Design review of a nanobody against PemK

The starting design is a 113-residue nanobody that sits mainly on loops of its target, the growth inhibitor PemK from an unclassified Mesorhizobium. Nothing here is measured: structures and binding effects alike are computed predictions.

Target sequence: MADIPANGSIIRFPYLWAWQRDKGETEGRKSRPVCMVLAIPSGNQTNLILLAISGTPPRSDQTALEIPQLECRRAGIRDWKDAWITVSEFNHDIAEHSFYYDPNTEVLGSFSKGFLAKVAAAFKPFLARPSARISRTD

Starting design: QVQLQESGGGLVQAGGSLRLSCAASGNFISRHSMGWYRQAPGKEREFVAAINVRGYTKYADSVKGRFTISRDNAKNTVYLQMNSLKPEDTAVYYCASLNIGYWGQGTQVTVSS

Structure prediction before any mutation:
């Protein structure tokens, strides 16, 4: 199971929101589409950086980009009327040892190169913030 | 299309036990991480237990030591053994895949004091 989807791939993942972690939850309440914005090799391990996609507008403490309808179709969420990708927080996992990453899951789609670049630019200031990181590696 | 079918719910007195089952056709359950979730009236759905493709398990703190998740790959079935039940365990229990987004219709568990 060494095949990691390309950057920008959309998969389903049991994403844990920062507000859930702050309440002491550890597992996420359901699977949701996430964008694997980065897959970063480190030794024999692959670090996954996963951004949540939601059909609900962002909370006041979240920064998100609205996803254009054409990008929703590319991402495999074409039935969603409104969608946002949250860039102010992320889940971090290690693909090879994750409890949560499912190597048998399918890729739902991907964003265009242009939209992925907008997501990455908006996300970049948050990557180094410890509070934005929700580690799933325990 | 995969259908997940829960069974084994019911009414039980506090301190009692129930075993929930979740079945699917084919090999869906043997190939995917599976979990149990519950929703009490007026509350949000919450995580209860999960078993991943490697067989490792995780539990909500509120059920650790009382509930056990297991999987029988030959029967394509996942189980939740619930012991030492408390009134606060009363909820509709759902079987779901952790990643794929399939959910069962739910089975009611009611624990009376």
């Amino acid at each position: 199971m060494a095949d990691i989807p390309a950057n920008g791939s959309i998969i389903r993942f049991p994403y844990l929101w920062a507000w859930q972690r702050d309440k002491g939850e550890t597992e996420g309440r359901k699977s949701r589409p996430v964008c694997m914005v980065l897959a970063i090799p480190s030794g024999n391990q692959t670090n996954l950086i996963l951004l949540a996609i939601s059909g609900t507008p962002p909370r006041s403490d979240q920064t998100a980009l609205e996803i254009p309808q054409l990008e929703c179709r590319r991402a495999g969420i074409r039935d969603w009327k409104d969608a946002w990708i949250t860039v102010s927080e992320f889940n971090h996992d290690i693909a090879e040892h994750s409890f949560y990453y499912d190597p048998n899951t399918e890729v739902l789609g991907s964003f265009s190169k242009g939209f992925l670049a907008k997501v990455a630019a908006a996300f970049k200031p948050f990557l180094a913030r410890p509070s934005a990181r929700i580690s799933r590696t325990d | 299309q995969v259908q997940l079918q829960e069974s084994g719910g019911g009414l039980v007195q506090a301190g009692g036990s129930l075993r929930l089952s979740c079945a699917a056709s084919g090999n869906f359950i043997s190939r995917h991480s599976m979990g149990w979730y519950r929703q009490a009236p007026g509350k949000e759905r919450e995580f209860v237990a999960a078993i991943n493709v490697r067989g490792y398990t995780k539990y909500a703190d509120s059920v650790k030591g009382r509930f056990t998740i297991s999987r029988d790959n030959a029967k394509n079935t996942v189980y939740l053994q619930m012991n030492s039940l408390k009134p606060e365990d009363t909820a509709v229990y759902y079987c779901a895949s952790l990643n794929i987004g399939y959910w069962g219709q739910g089975t009611q568990v009611t624990v009376s004091s």

Numbering runs sequentially along each chain, without an antibody scheme, and residues are the binder's unless marked as the target's. In CDR2, A50, N52, Y56 and K58 gather around target F99, while R54 hydrogen-bonds to the backbone of target E96 and S98. In CDR1, R31 and H32 bond to target N104 and D102, respectively. N99 of CDR3 bonds to the backbone of target R12 and Y100. From the framework, E44 forms a salt bridge with target R29, and F47 rests against target E27.

1. The first step is V53→R in CDR2, where valine only grazes target D102 and P103. Carrying this mutation, the nanobody is probably a much weaker binder than the starting design, which remains the current lead. No reliable pose emerges. Despite the nearby acid, a long arginine may not fit here.

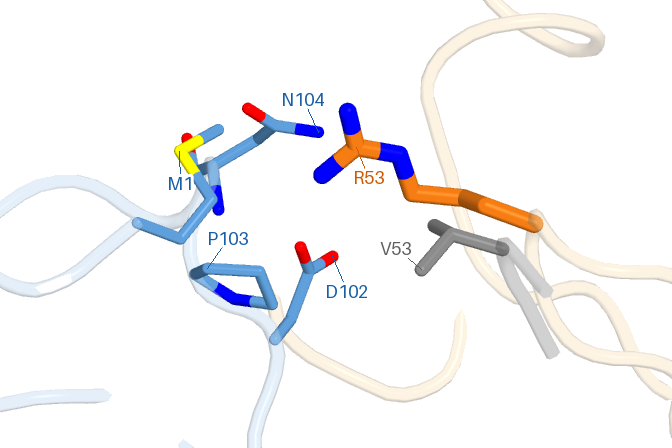
V53→R laid onto the earlier pose, with the old side chain gray, the new one orange, and target M1, D102, P103 and N104 blue. In every panel, a dashed line is a polar contact in that particular model; only those that persist from model to model count as bonds in the text.

2. N52→E changes a CDR2 residue that lies against target F99. With glutamate, the binder forms a predicted interaction far weaker than the current lead's. It cannot be placed with confidence, but burying a charge beside an aromatic ring is a plausible cost.

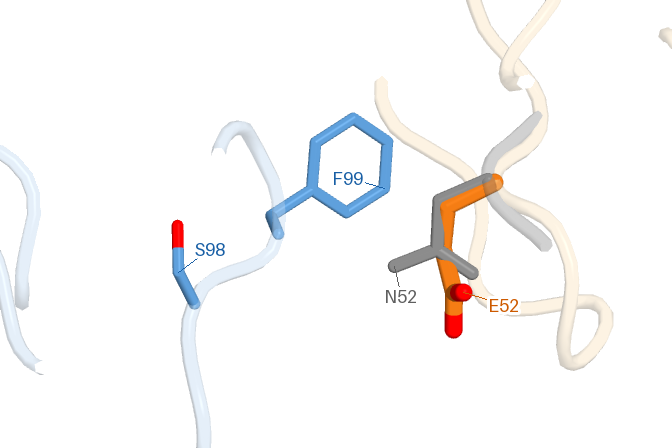
N52→E laid onto the earlier pose, beside target S98 and F99.

3. N52→D puts an acid of asparagine's own size at the same contact with target F99. What this produces is weaker predicted binding. The pose is again uncertain. Since the shape hardly changes, the added charge or the lost amide donor is the likelier cause.

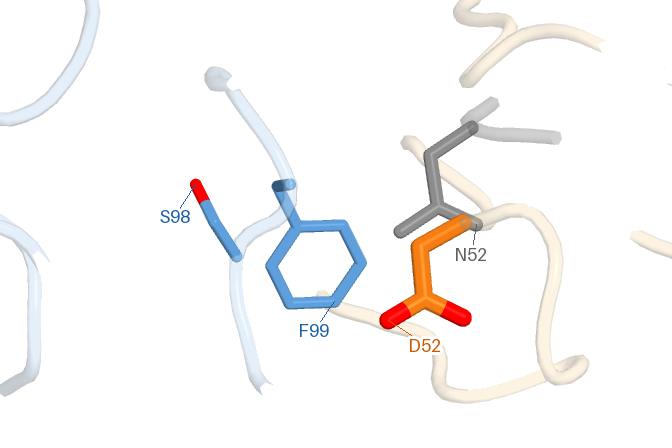
N52→D with target S98 and F99.

4. N99→R replaces the CDR3 asparagine that bonds to the backbone of target R12 and Y100 and leans on target D102. Carrying arginine, the nanobody is probably a weaker binder than the current lead. No dependable pose results; the longer side chain may be unable to reproduce those close backbone bonds.

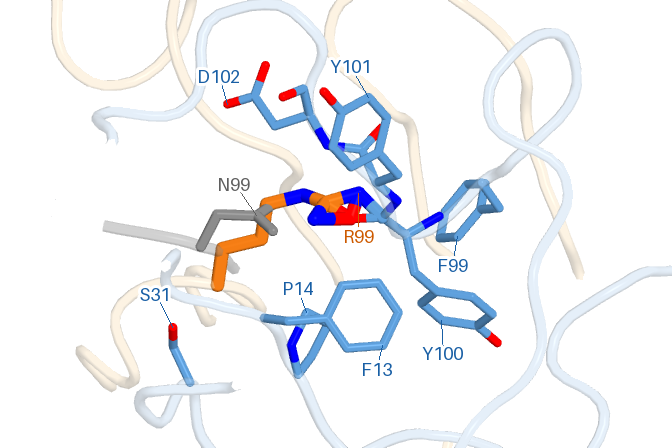
N99→R among target F13, P14, S31 and F99 through D102.

5. I100→R alters a CDR3 residue in only light contact with target R12, S31 and T105. With it, the binder forms a predicted interaction far stronger than the current lead's, and the mutation is carried forward. R100 makes a salt bridge with target E106, so the gain likely comes from exchanging an underused hydrophobic group for a charge that reaches a partner.

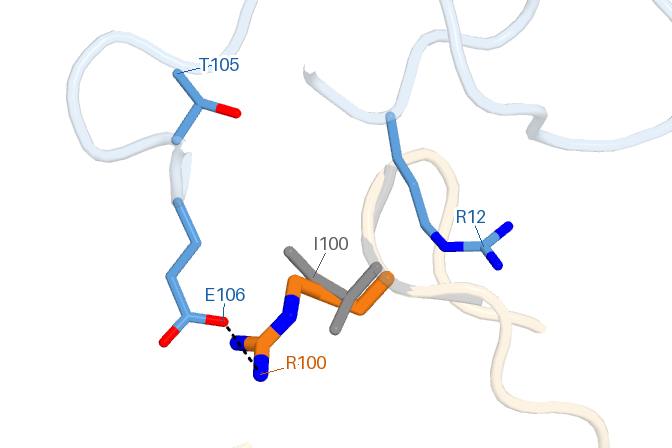
I100→R with target R12, T105 and E106.

6. R100→Y exchanges that arginine, paired with target E106, for an aromatic residue. The result is weaker predicted binding, so R100 stays. Tyrosine lies against target D102 and hydrogen-bonds to it and to the backbone of target E106. However, N99 loses its bond to target R12, and W103 its contact with target K30. The new neutral contacts apparently cannot repay these losses and the missing salt bridge.

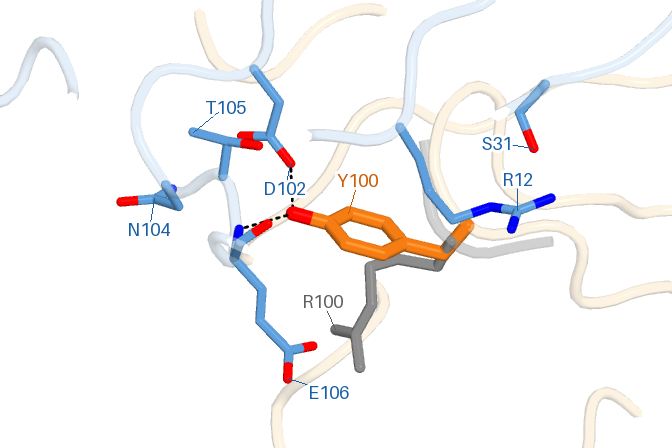
R100→Y with target R12, S31, D102 and N104 through E106.

7. G101→S adds a side chain where CDR3 brushes target R12 and S31. Carrying serine, the nanobody is probably a much weaker binder than the current lead. Its placement is unresolved. The loop may need either glycine's small size or its unusual backbone freedom.

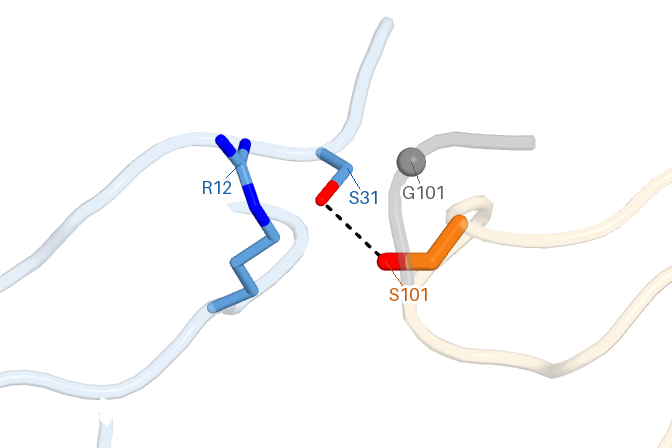
G101→S with target R12 and S31.

8. R54→L replaces a CDR2 arginine that bonds to the backbone of target S98. The binder then forms a computed interaction far weaker than the current lead's. Leucine meets target M1 in a shifted pose. New contacts form with target H97 and F99, but E44, F47 and Y56 lose theirs with target R29, E27 and F99, respectively. Arginine's hydrogen bond, which a leucine side chain cannot make, may help set the binder's orientation.

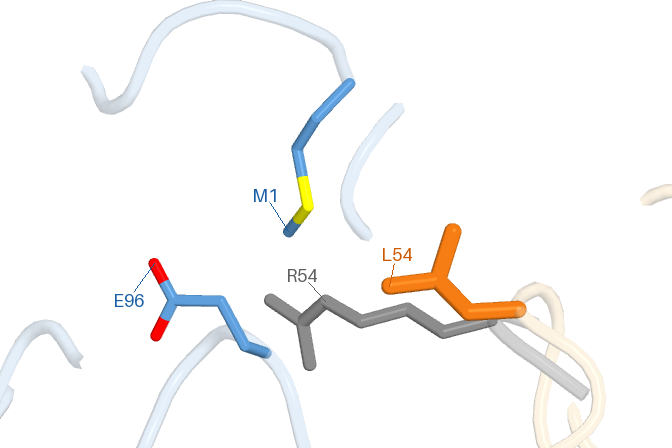
R54→L with target M1 and E96, the old binder laid onto the new pose.

9. H32→Y changes a CDR1 residue that, in the current lead, only skims target D102. What it produces is essentially unaltered predicted binding, and histidine is kept. Tyrosine finds no lasting contact. Meanwhile R100 trades target E106 for a salt bridge with target D102 and a bond to the backbone of target N104, suggesting that either acid can serve as its partner.

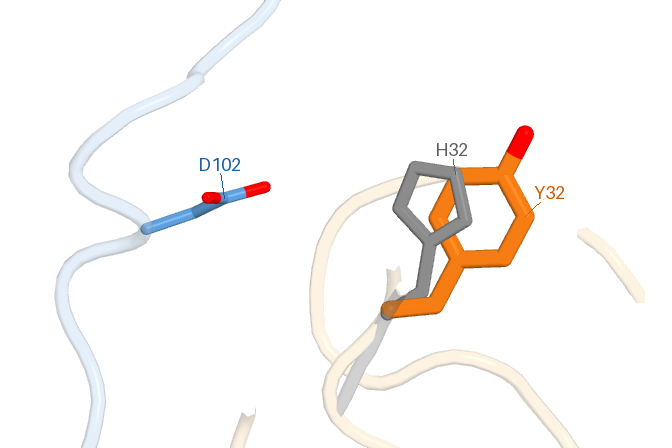
H32→Y beside target D102.

10. N99→Y puts a ring where asparagine bonds to the backbone of target R12 and Y100. With this mutation, the nanobody is probably a far weaker binder than the current lead. No trustworthy pose is found. As with arginine, the side chain may be too large for a site that suits a short amide.

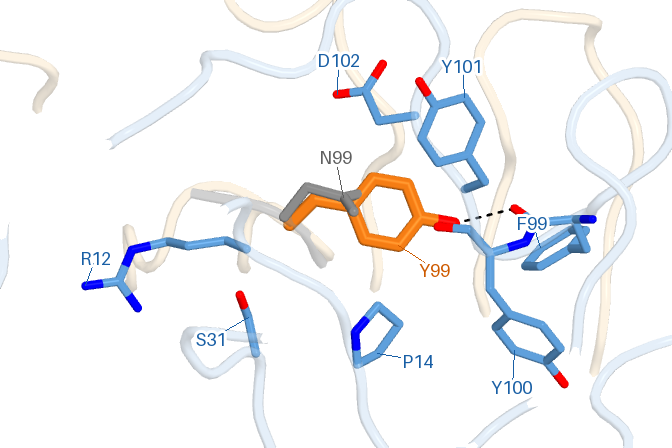
N99→Y among target R12, P14, S31 and F99 through D102.

11. N99→V offers a compact hydrophobic group in place of the same backbone-bonding amide. Carrying valine, the binder forms a modelled interaction weaker than the current lead's. V99 rests against target R12 and bonds to target S31 through its own backbone. Small size alone seems insufficient without asparagine's polar group.

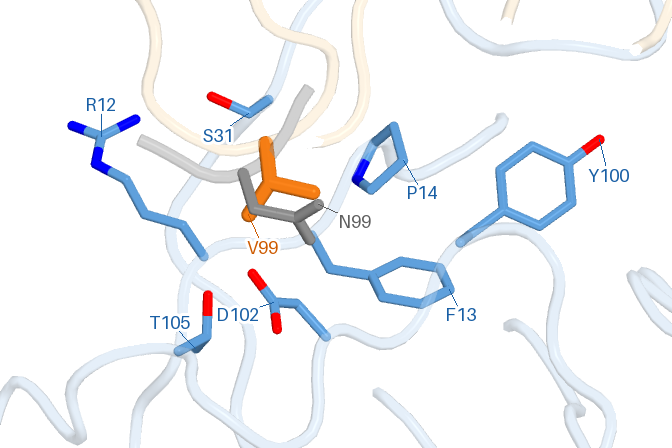
N99→V among target R12, F13, P14, S31, Y100, D102 and T105.

12. N52→D returns, now alongside R100, in a design where N52 both touches target F99 and bonds to its backbone. It produces much weaker predicted binding and no settled pose. Aspartate's side chain cannot donate a hydrogen bond, and the results with both acids suggest that negative charge is unwelcome here.

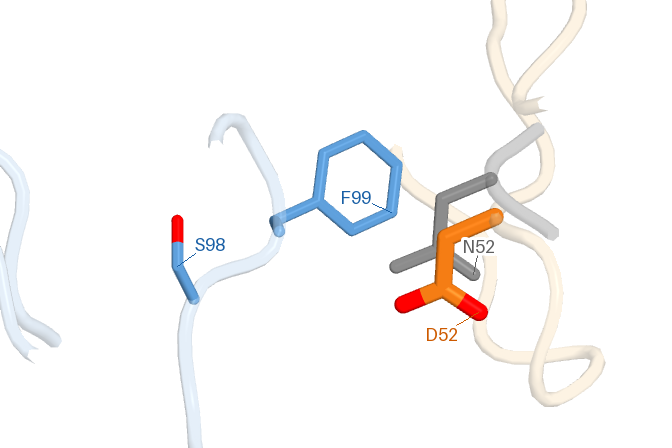
N52→D in the R100 design, with target S98 and F99.

13. N99→Q lengthens by one carbon the side chain bonded to the backbone of target R12 and Y100. Carrying glutamine, the nanobody is probably a much weaker binder than the current lead. Q99 lies against target P14 and D102 without those bonds, and W103 leaves target K30. The amide's exact reach appears to matter.

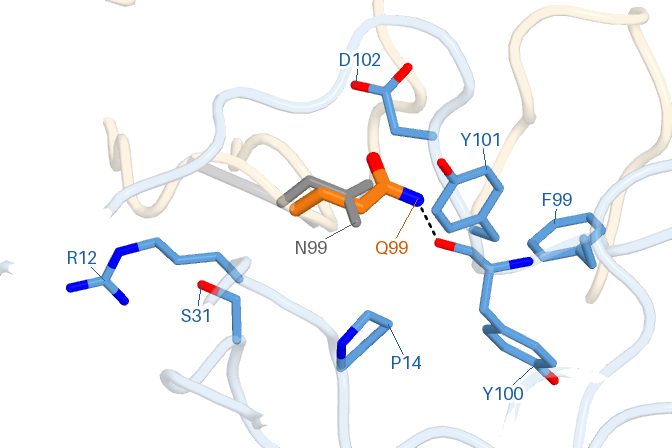
N99→Q among target R12, P14, S31 and F99 through D102.

14. L98→Y enlarges a CDR3 residue that sits loosely by target F13, P14, S31 and F99. With tyrosine, the binder forms a predicted interaction far weaker than the current lead's. The ring presses on target F99 and Y100, and the pose moves. N52 and R54 find new contacts along target E96 to S98, but R54's bond to target S98 goes, as do the framework contacts with target R29 and E27. The added bulk may lever the binder out of position.

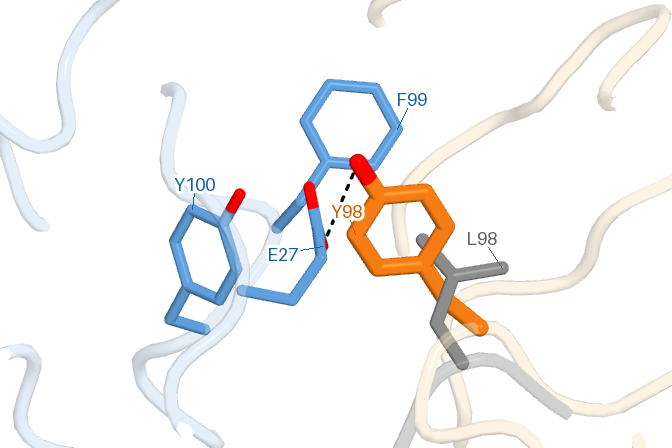
L98→Y with target E27, F99 and Y100, the old binder laid onto the new pose.

15. K58→Y replaces the CDR2 lysine lying along target F99 and Y100. What this produces is much weaker computed binding. With no convincing pose, contacts cannot explain it, though a rigid ring may fit less well than lysine's flexible chain, and the positive charge near target E27 is gone.

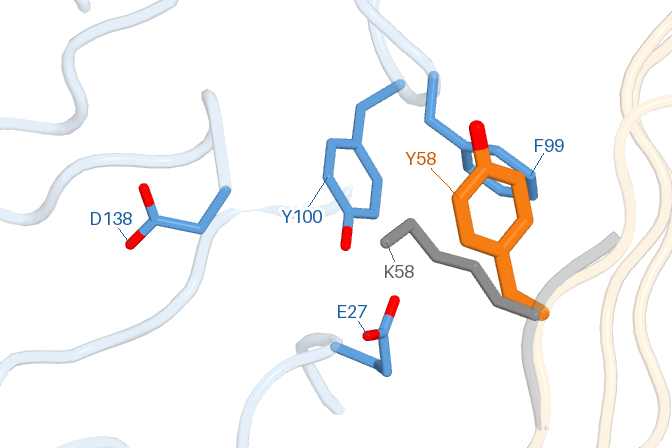
K58→Y laid onto the earlier pose, with target E27, F99, Y100 and D138.

16. L98→G removes the side chain that lightly meets target F13, P14, S31 and F99. Carrying glycine, the nanobody is probably a stronger binder than the current lead, and it takes that place. G98 itself makes little contact, but CDR1 engages: H32 rests on target D102, while S33 meets target F99 and bonds to target D102. E44's salt bridge, R54's bond to target S98 and Y56's contact with target F99 are lost. Removing bulk plausibly lets CDR1 settle closer.

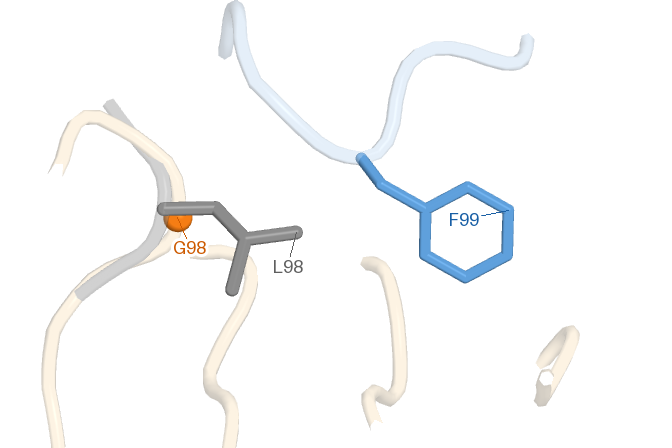
L98→G with target F99, the old binder laid onto the new pose.

17. N99→S shortens a residue that now bonds through its backbone to target S31. With serine, the binder forms a predicted interaction far weaker than the current lead's. S99 makes only glancing contacts. S33 loses its bonds to target D102, while H32 switches from packing against that residue to bonding with it. Asparagine may therefore help support the neighboring CDR1 contacts.

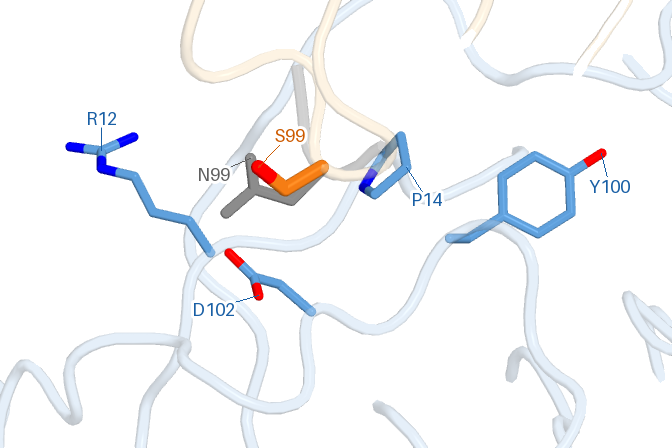
N99→S with target R12, P14, Y100 and D102.

18. S33→V changes the CDR1 serine that touches target F99 and bonds to target D102 through both backbone and hydroxyl. It produces weaker predicted binding, and serine stays. Valine keeps the packing and the backbone bond. R31 gains bonds to target N104, V53 meets target P103, and R100 is no longer close to the like charge of target R136. The lost hydroxyl bond seems to outweigh these gains.

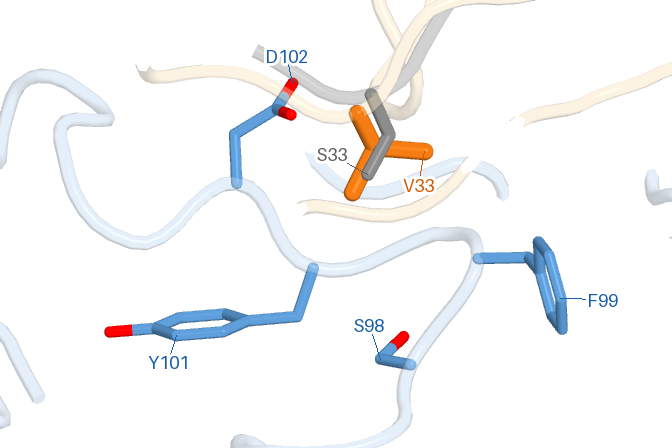
S33→V with target S98, F99, Y101 and D102.

The best design overall comes from step 16 and carries L98→G and I100→R. It is predicted to bind far better than the starting design, with a confidently modelled interface.

Final design: QVQLQESGGGLVQAGGSLRLSCAASGNFISRHSMGWYRQAPGKEREFVAAINVRGYTKYADSVKGRFTISRDNAKNTVYLQMNSLKPEDTAVYYCASGNRGYWGQGTQVTVSS

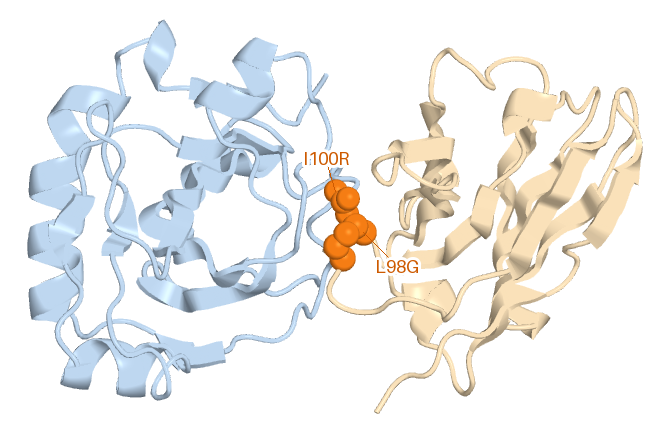
The whole final complex, with the target pale blue, the binder pale orange, and the side chains that differ from the start as orange spheres.

The predictions favor a binder that surrounds target F99 and offers hydrogen bonds to the loop around it. S33, A50, N52 and K58 supply the packing. Position 33 does better with a small hydroxyl for target D102, and position 52 with a neutral amide, which in the final model bonds to the backbone of target H97. Long basic side chains suit positions 54 and 58: R54 reaches the backbone of target E96, and K58 bonds to target Y100 and pairs with target E27, against which F47 also rests.

In CDR3, the predictions favor glycine at 98 and 101, asparagine at 99 and arginine at 100. That arginine's partner is uncertain: in the final model it has left target E106 to lie on target P14 and bond to the backbone of target E27, close to the positive charge of target R136. Position 32 tolerates tyrosine, at least before L98→G. The predictions argue against acids at 52, arginine at 53, leucine at 54, tyrosine at 58, 98 or 100, and every replacement tried for N99, whether larger, smaller or hydrophobic.